User: The target is a DUF2325 domain-containing protein, possibly a single domain of it: MSVVIIGGNDRMISEYKQICKEYQCKAKVFTQMPGNLKGQIGNPDLLVLFTSTVSHKMINSALKEASKKNLSIARCHSASSTALKSILSDHFIVS

The starting nanobody, numbered sequentially like the target: DVQLQASGGGSVQAGGSLRLSCVASQNIDSFRNMGWYRQVPGSQRERVALIGRDSFFYAGSVEGRFTISRDNAKNSIYLQMNNLKPEDSAVYYCRARSSRSYWGQGTQVTVSS

Computed backbone of the complex, before any changes:
């Protein structure tokens, strides 16, 4: 399973990756706009967008790529570890 | 015990629209999230859209076409489904999540080409 995270806090990158690993997911994290978002985003199983930490331009670019590639996307205002855990639990664990 | 009543399904031609409604028997603020799932016979339920306090989720197959919304005063969530495709045909289930999941009865959506 693969996850791309767009946004979040630079200091949280290792924690985001560790949380994803606990859900058996490989993670790419882009806390800043990559030069080639289209190529860097790939075809993840889930795109996570932390909207409080990204510009409107970055949000629109991510949504455009998700639509083109039919990617599942979760948008969350909070970029906390608790928010990420909730997203991953809701997406990858069905109860 | 929580009860969820789903409605708004029906038959429509491709390109059409439908709006699903789900009414809960209690205040929906108490749930971690609510959402819509769909299922065709012989397949697992597919997550379609979720709505939380400050979060949204859409499956890639519906992104840009479906919009989930919430009305706390009516204890309801809605799914506005636009530009429907035959692939959207399924039974749609409302789900509310707290410490456990609560499921509504399904409502059939049929999209003909």
């Amino acid at each position: 399973m693969s996850v791309v995270i767009i946004g979040g806090n630079d200091r949280m990158i290792s924690e985001y990756k560790q949380i994803c690993k606990e859900y058996q997911c490989k993670a790419k994290v882009f806390t800043q706009m990559p030069g080639n978002l289209k190529g860097q985003i790939g075809n993840p199983d889930l795109l996570v967008l932390f909207t409080s930490t990204v510009s409107h331009k970055m949000i629109n670019s991510a949504l455009k790529e998700a639509s083109k590639k039919n990617l599942s996307i979760a948008r969350c205002h909070s970029a906390s570890s608790t928010a990420l855990k909730s997203i991953l639990s809701d997406h990858f664990i069905v109860s | 015990d929580v009860q969820l009543q789903a409605s708004g399904g029906g038959s429509v031609q491709a390109g059409g629209s439908l709006r699903l409604s789900c009414v809960a028997s209690q205040n929906i603020d108490s749930f971690r999230n609510m959402g819509w799932y769909r299922q065709v016979p012989g397949s697992q339920r597919e997550r379609v859209a979720l709505i939380g306090r400050d979060s949204f989720f859409y499956a890639g197959s519906v992104e840009g076409r479906f919009t989930i919304s919430r009305d706390n005063a009516k204890n309801s969530i809605y799914l506005q489904m636009n530009n429907l495709k035959p692939e959207d045909s399924a039974v749609y289930y409302c789900r509310a999540r707290s410490s456990r999941s609560y499921w509504g009865q399904g409502t059939q959506v049929t999209v003909s080409s």

Advisor: All structures and binding effects here are predicted by computation rather than measured.

User: The binder's S55, in CDR2, rests against the target's C76. What does S55→G do?

Advisor: It is predicted to impair binding. Glycine only grazes the target's R75 and C76. Removing the side chain probably costs a small packing surface and loosens the backbone.

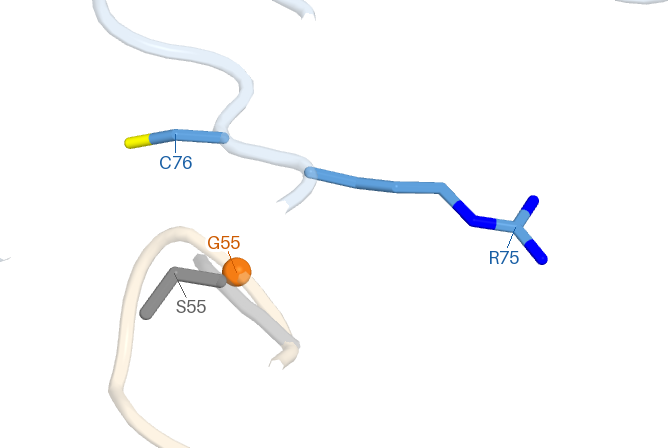
S55→G beside R75 and C76, with the old side chain gray, the new one orange and target residues blue. Here and below, any dashes link polar atoms that lie close in one sampled model; the discussion ignores those that don't recur across predictions.

User: Next are F57→N and A59→S in CDR2. F57 packs against the target's L46, S72, A74 and H91, while A59 just brushes S72.

Advisor: This mutant ranks far lower. N57 touches A74 and hydrogen-bonds to H91 but leaves L46 and S72; S59 still brushes S72. A small polar amide likely suits this partly hydrophobic patch poorly, though neither change is tested alone.

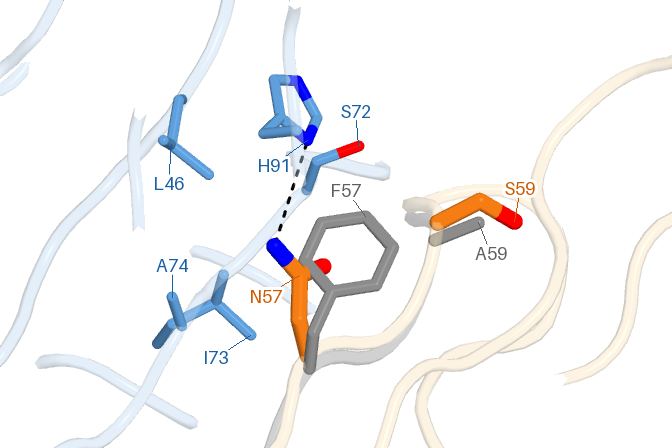
F57→N and A59→S, with target L46, S72, I73, A74 and H91.

User: What about L50→E, F56→M, R95→Y and S101→P together? L50 lies against the target's D90, and F56 pairs backbone to backbone with its R75. In CDR3, R95 grazes the target's S95 and S101 hydrogen-bonds to that residue's backbone.

Advisor: The set is predicted to be harmless, so the starting design remains the incumbent. M56 keeps the backbone bond, the other new residues make no lasting contact, and the binder's framework R47 lets go of D90 and H91. The lost contacts may be dispensable, or the effects may cancel.

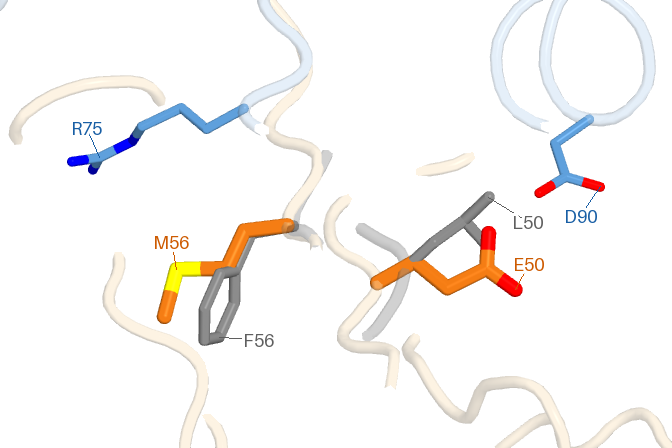
F56→M and L50→E, with target R75 and D90.

User: And F56→P with S101→V, at the residues bonded to the backbones of the target's R75 and S95?

Advisor: The calculation strongly disfavors the pair. No reliable bound arrangement emerges, so there are no new contacts to read. Proline lacks an amide hydrogen and could disrupt pairing with the target's strand, but valine's share is unknown.

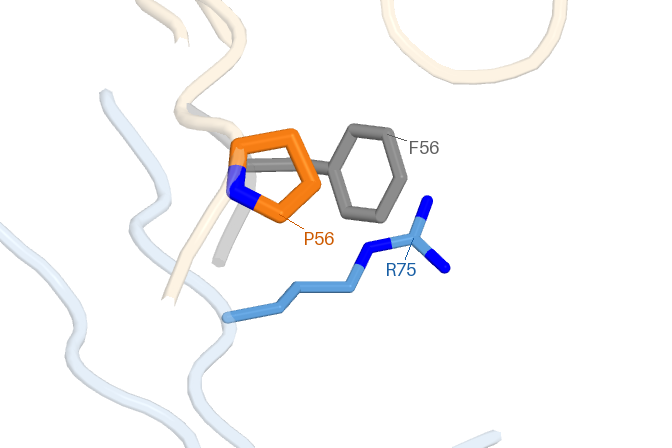
F56→P, with target R75.

User: Suppose only F57→W is made, at the ring touching the target's L46, S72, A74 and H91.

Advisor: The mutant ranks much lower. Tryptophan reaches the target's I73 but loses L46, while the binder's framework loses G60's backbone bond to S72 and E63's contact with I73. The larger ring probably pushes neighboring residues out of place.

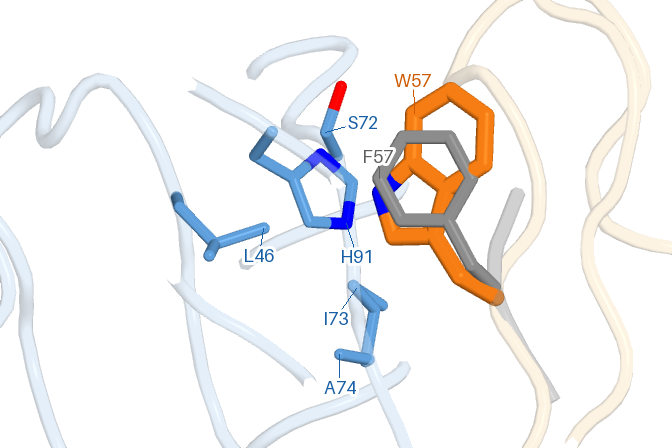
F57→W, with target L46, S72, I73, A74 and H91.

User: Now take N33→Y, F57→Y, A59→Y and S101→E. On the target, CDR1's N33 hydrogen-bonds to D90, F57 covers the patch around A74, A59 skims S72, and S101 bonds to the S95 backbone.

Advisor: Together they are predicted to be very harmful. Y57 packs against A74 and I87 and bonds to D90, Y33 trades D90 for V94, Y59 leans on S72, and E101 has no stable partner. The binder's G60 again loses S72. Crowding is plausible, but no single change can be blamed.

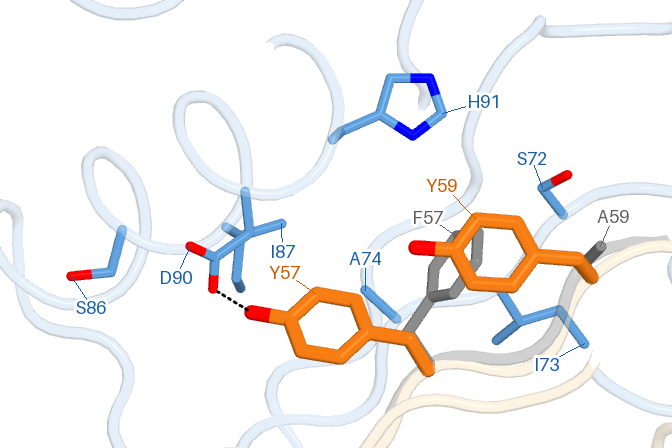
F57→Y and A59→Y, with target S72, A74, I87, D90 and H91.

User: How does F56→Q fare, given F56's backbone bond to the target's R75?

Advisor: It is predicted to improve binding, and this mutant becomes the incumbent. Q56 makes the same backbone bond, so the contacts do not explain the gain. Perhaps a polar side chain is more comfortable than phenylalanine at this strand edge.

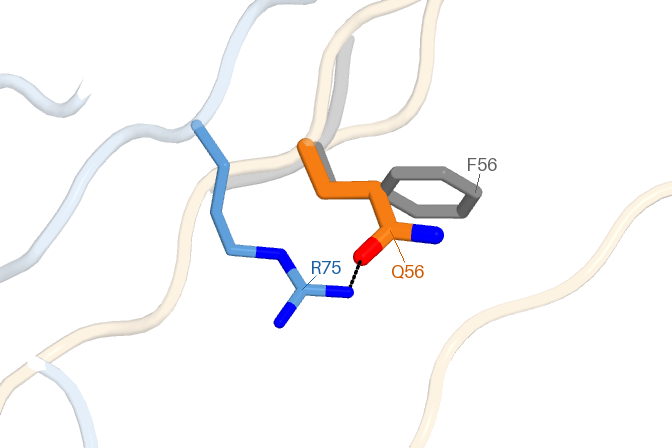
F56→Q, with target R75.

User: Consider R32→I, L50→W, Y58→R and R97→M. In the incumbent, R32 lightly touches the target's S86, S89 and D90; L50 rests on D90; Y58 pairs with the I73 backbone; and R97 grazes D90.

Advisor: The ranking hardly moves, and the incumbent stays. W50 packs against I87 and D90 and hydrogen-bonds to D90, while R58 keeps the I73 pairing and adds a bond to the target's L71 backbone. I32 only skims S86, M97 loses contact, and the binder's N33 releases D90. The gains may simply offset the losses.

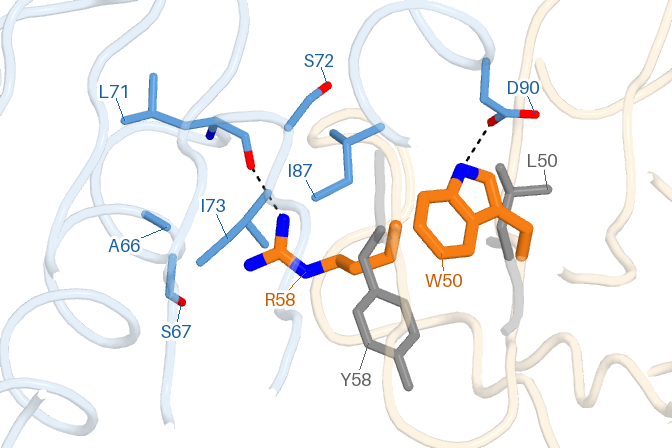
Y58→R and L50→W, with target L71, I73, I87 and D90.

User: In CDR2, D54 touches the target's H77 and shares a backbone hydrogen bond with it. What happens with D54→I?

Advisor: The calculation disfavors it. Isoleucine packs against the target's C76 and A83 but gives up H77, and the binder's R47 and L50 lose contacts with D90. Here the new hydrophobic packing apparently does not repay those losses.

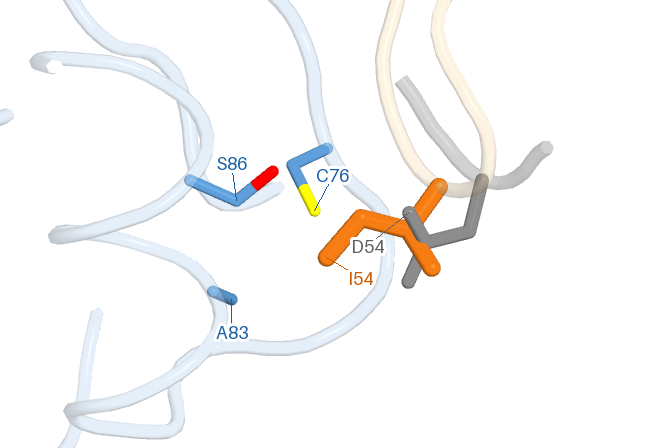
D54→I, with the old binder laid onto the new pose, beside target C76, A83 and S86.

User: What if the same aspartate, which lies against the target's H77, is changed by D54→S?

Advisor: This mutant ranks lower. Serine preserves the backbone bond to H77 but not the packing, and the binder's L50 comes off D90. That suggests aspartate contributes more here than its backbone.

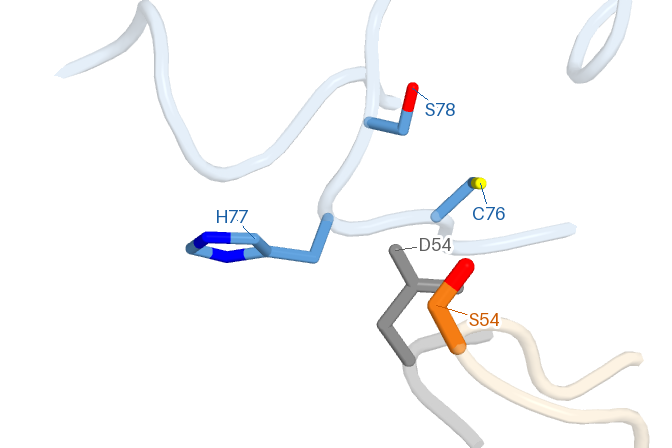
D54→S, with target C76, H77 and S78.

User: F57 in the incumbent contacts the target's L46, S72, I73, A74 and H91. What of F57→M?

Advisor: Methionine is predicted to be harmful. It keeps A74 and H91 but shifts toward I87 and D90, and the binder's G60 loses its bond to S72. Being hydrophobic seems insufficient here; shape probably matters too.

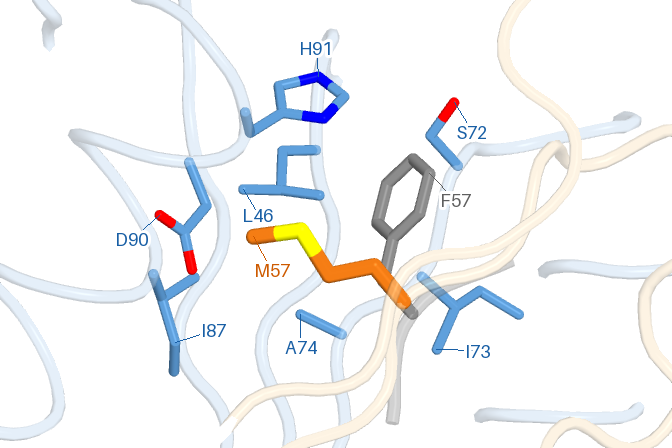
F57→M, with target L46, S72, I73, A74, I87, D90 and H91.

User: Another mutant combines R32→L, S55→Q, Q56→F and F57→Y. On the target, R32 skims S86, S89 and D90, S55 touches C76, Q56 pairs with R75, and F57 sits over A74 and its neighbors.

Advisor: It is predicted to impair binding severely. L32 loses contact, Q55 and F56 keep the old partners, and Y57 retains most of the packing while adding a hydrogen bond to S72. These contacts hardly explain the drop. Undoing the favored Q56 likely contributes, and tyrosine's hydroxyl may fit poorly.

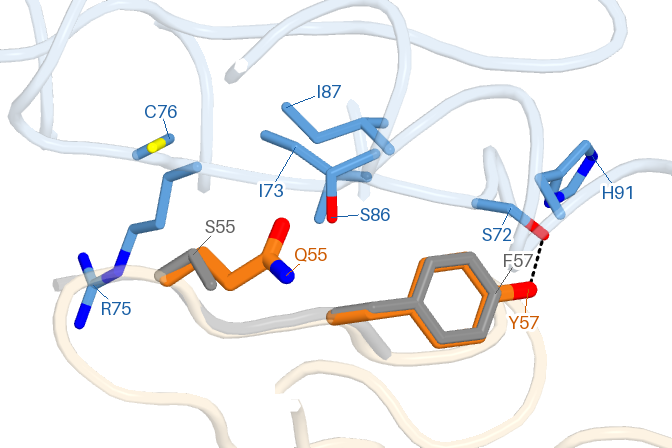
F57→Y and S55→Q, with target S72, I73, R75, C76 and H91.

User: And D54→V, again replacing the partner of the target's H77?

Advisor: Valine is disfavored by the calculation. It touches C76 instead of H77, and the binder's R47 loses its bond to the H91 backbone. As with isoleucine, hydrophobic contact alone seems a poor exchange in this loop.

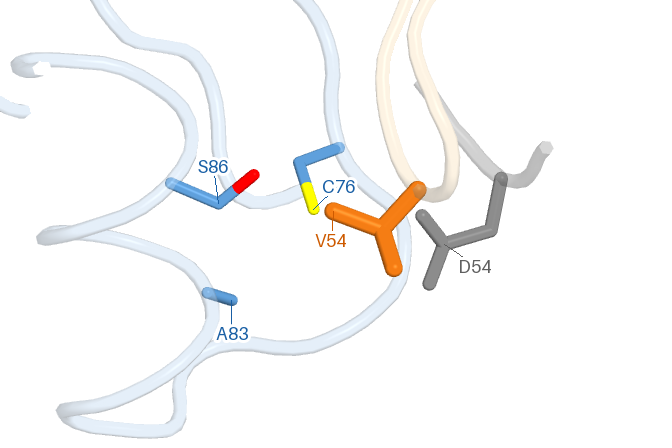
D54→V, with the old binder laid onto the new pose, beside target C76, A83 and S86.

User: R32 makes only glancing contact with the target's S86, S89 and D90. What does R32→Q do?

Advisor: Predicted binding is essentially unchanged, and the incumbent stands. Glutamine finds no lasting partner, which suggests the arginine adds little in this design.

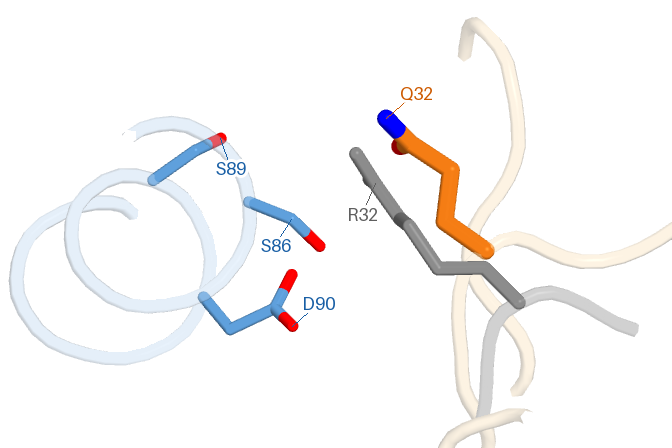
R32→Q, with target S86, S89 and D90.

User: Y58, in CDR2, pairs with the backbone of the target's I73. How about Y58→E?

Advisor: The change is predicted to be helpful and joins Q56 in a new incumbent. Glutamate keeps the pairing and adds a salt bridge to the target's R75. Alternate side chains on a strand point the same way, so a residue opposite I73 is well placed to reach R75. That charge match is the likely benefit, although framework contacts also shift.

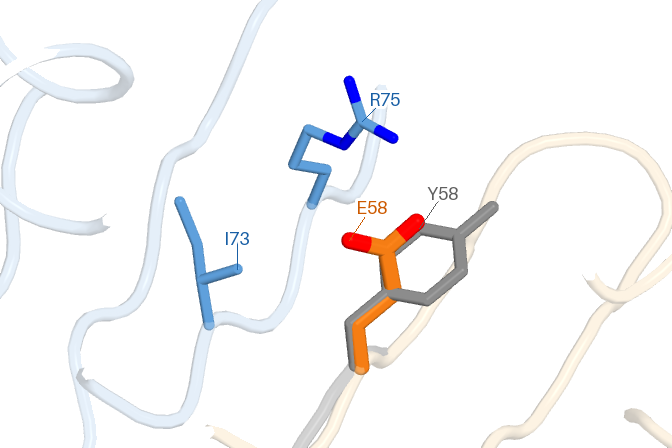
Y58→E, with target I73 and R75.

User: Next come Q56→T and F57→I. Q56 bonds to the target's R75 backbone, and F57 now touches L46, S72, I73 and A74.

Advisor: This mutant ranks higher and takes over as incumbent. T56 keeps the backbone bond, I57 packs against A74, D90 and H91, and the binder's R47 regains its bond to the H91 backbone. Both new residues are beta-branched and suit an extended strand, which may steady the pairing. The credit cannot be divided between them.

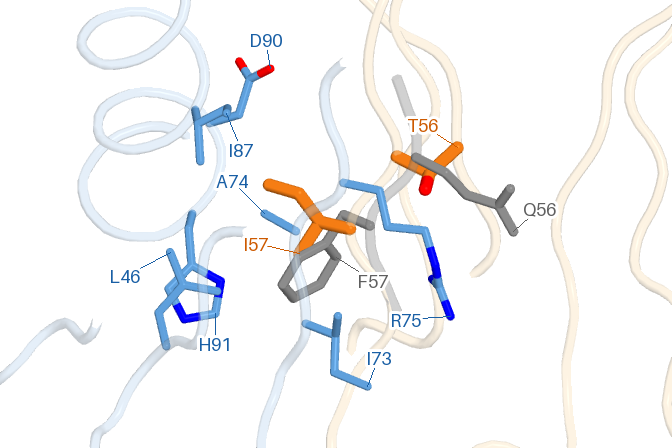
F57→I and Q56→T, with target L46, A74, R75, D90 and H91.

User: What about G52→S, R53→K, D54→I and S55→A, all in CDR2? G52 and R53 have no regular target contact. D54 now touches the target's C76 and bonds to the H77 and S78 backbones, while S55 touches C76 and I87.

Advisor: The calculation favors the set, making it the incumbent. S52 grazes D90, K53 stays clear, I54 packs against C76 and A83, and A55 against C76 and I87. Isoleucine and alanine may jointly cover this hydrophobic patch between the target's strand and helix. Since D54→I alone ranks lower in an earlier design, its effect probably depends on its neighbors, or the other changes outweigh it.

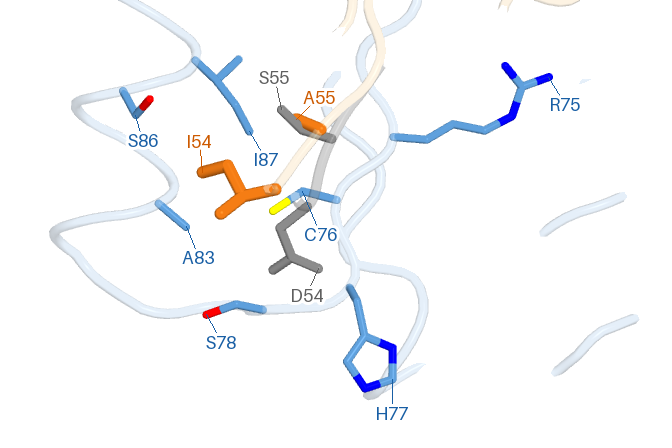
D54→I and S55→A, with target C76, H77, S78, A83 and I87.

User: Which design is best overall?

Advisor: This last mutant ranks far above the start, with a confidently predicted interface. It carries G52→S, R53→K, D54→I, S55→A, F56→T, F57→I and Y58→E: DVQLQASGGGSVQAGGSLRLSCVASQNIDSFRNMGWYRQVPGSQRERVALISKIATIEAGSVEGRFTISRDNAKNSIYLQMNNLKPEDSAVYYCRARSSRSYWGQGTQVTVSS

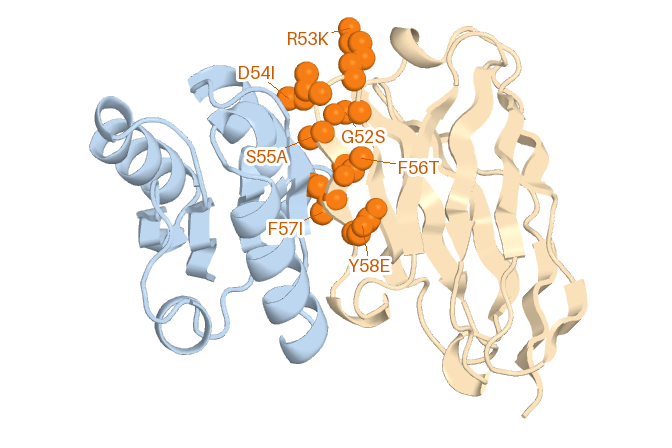
The final complex, with the target pale blue, the binder pale orange and side chains that differ from the start as orange spheres.

User: So what does this target want from a binder?

Advisor: The predictions favor a CDR2 that pairs with the target's exposed strand, binder position 56 against R75 and 58 against I73, with the framework's G60 bonding to S72. They favor glutamine or, alongside I57, threonine at 56, and glutamate at 58 to meet R75's charge. Position 57 does best with a well-fitting hydrophobic side chain over A74: phenylalanine, or isoleucine alongside T56. In the remodeled loop, I54 and A55 cover C76, A83 and I87; in the earlier loop, aspartate ranks best at 54.

The binder's R32, N33, R47 and L50 meet the target around D90 and H91 in the final model, though R32 is replaceable in an earlier design and some mutants lose the other contacts without a net penalty.

The predictions argue against glycine at 55, tryptophan or methionine at 57, and replacing D54 by itself. Proline at 56 and asparagine or tyrosine at 57 also look unfavorable, although they appear only together with other changes.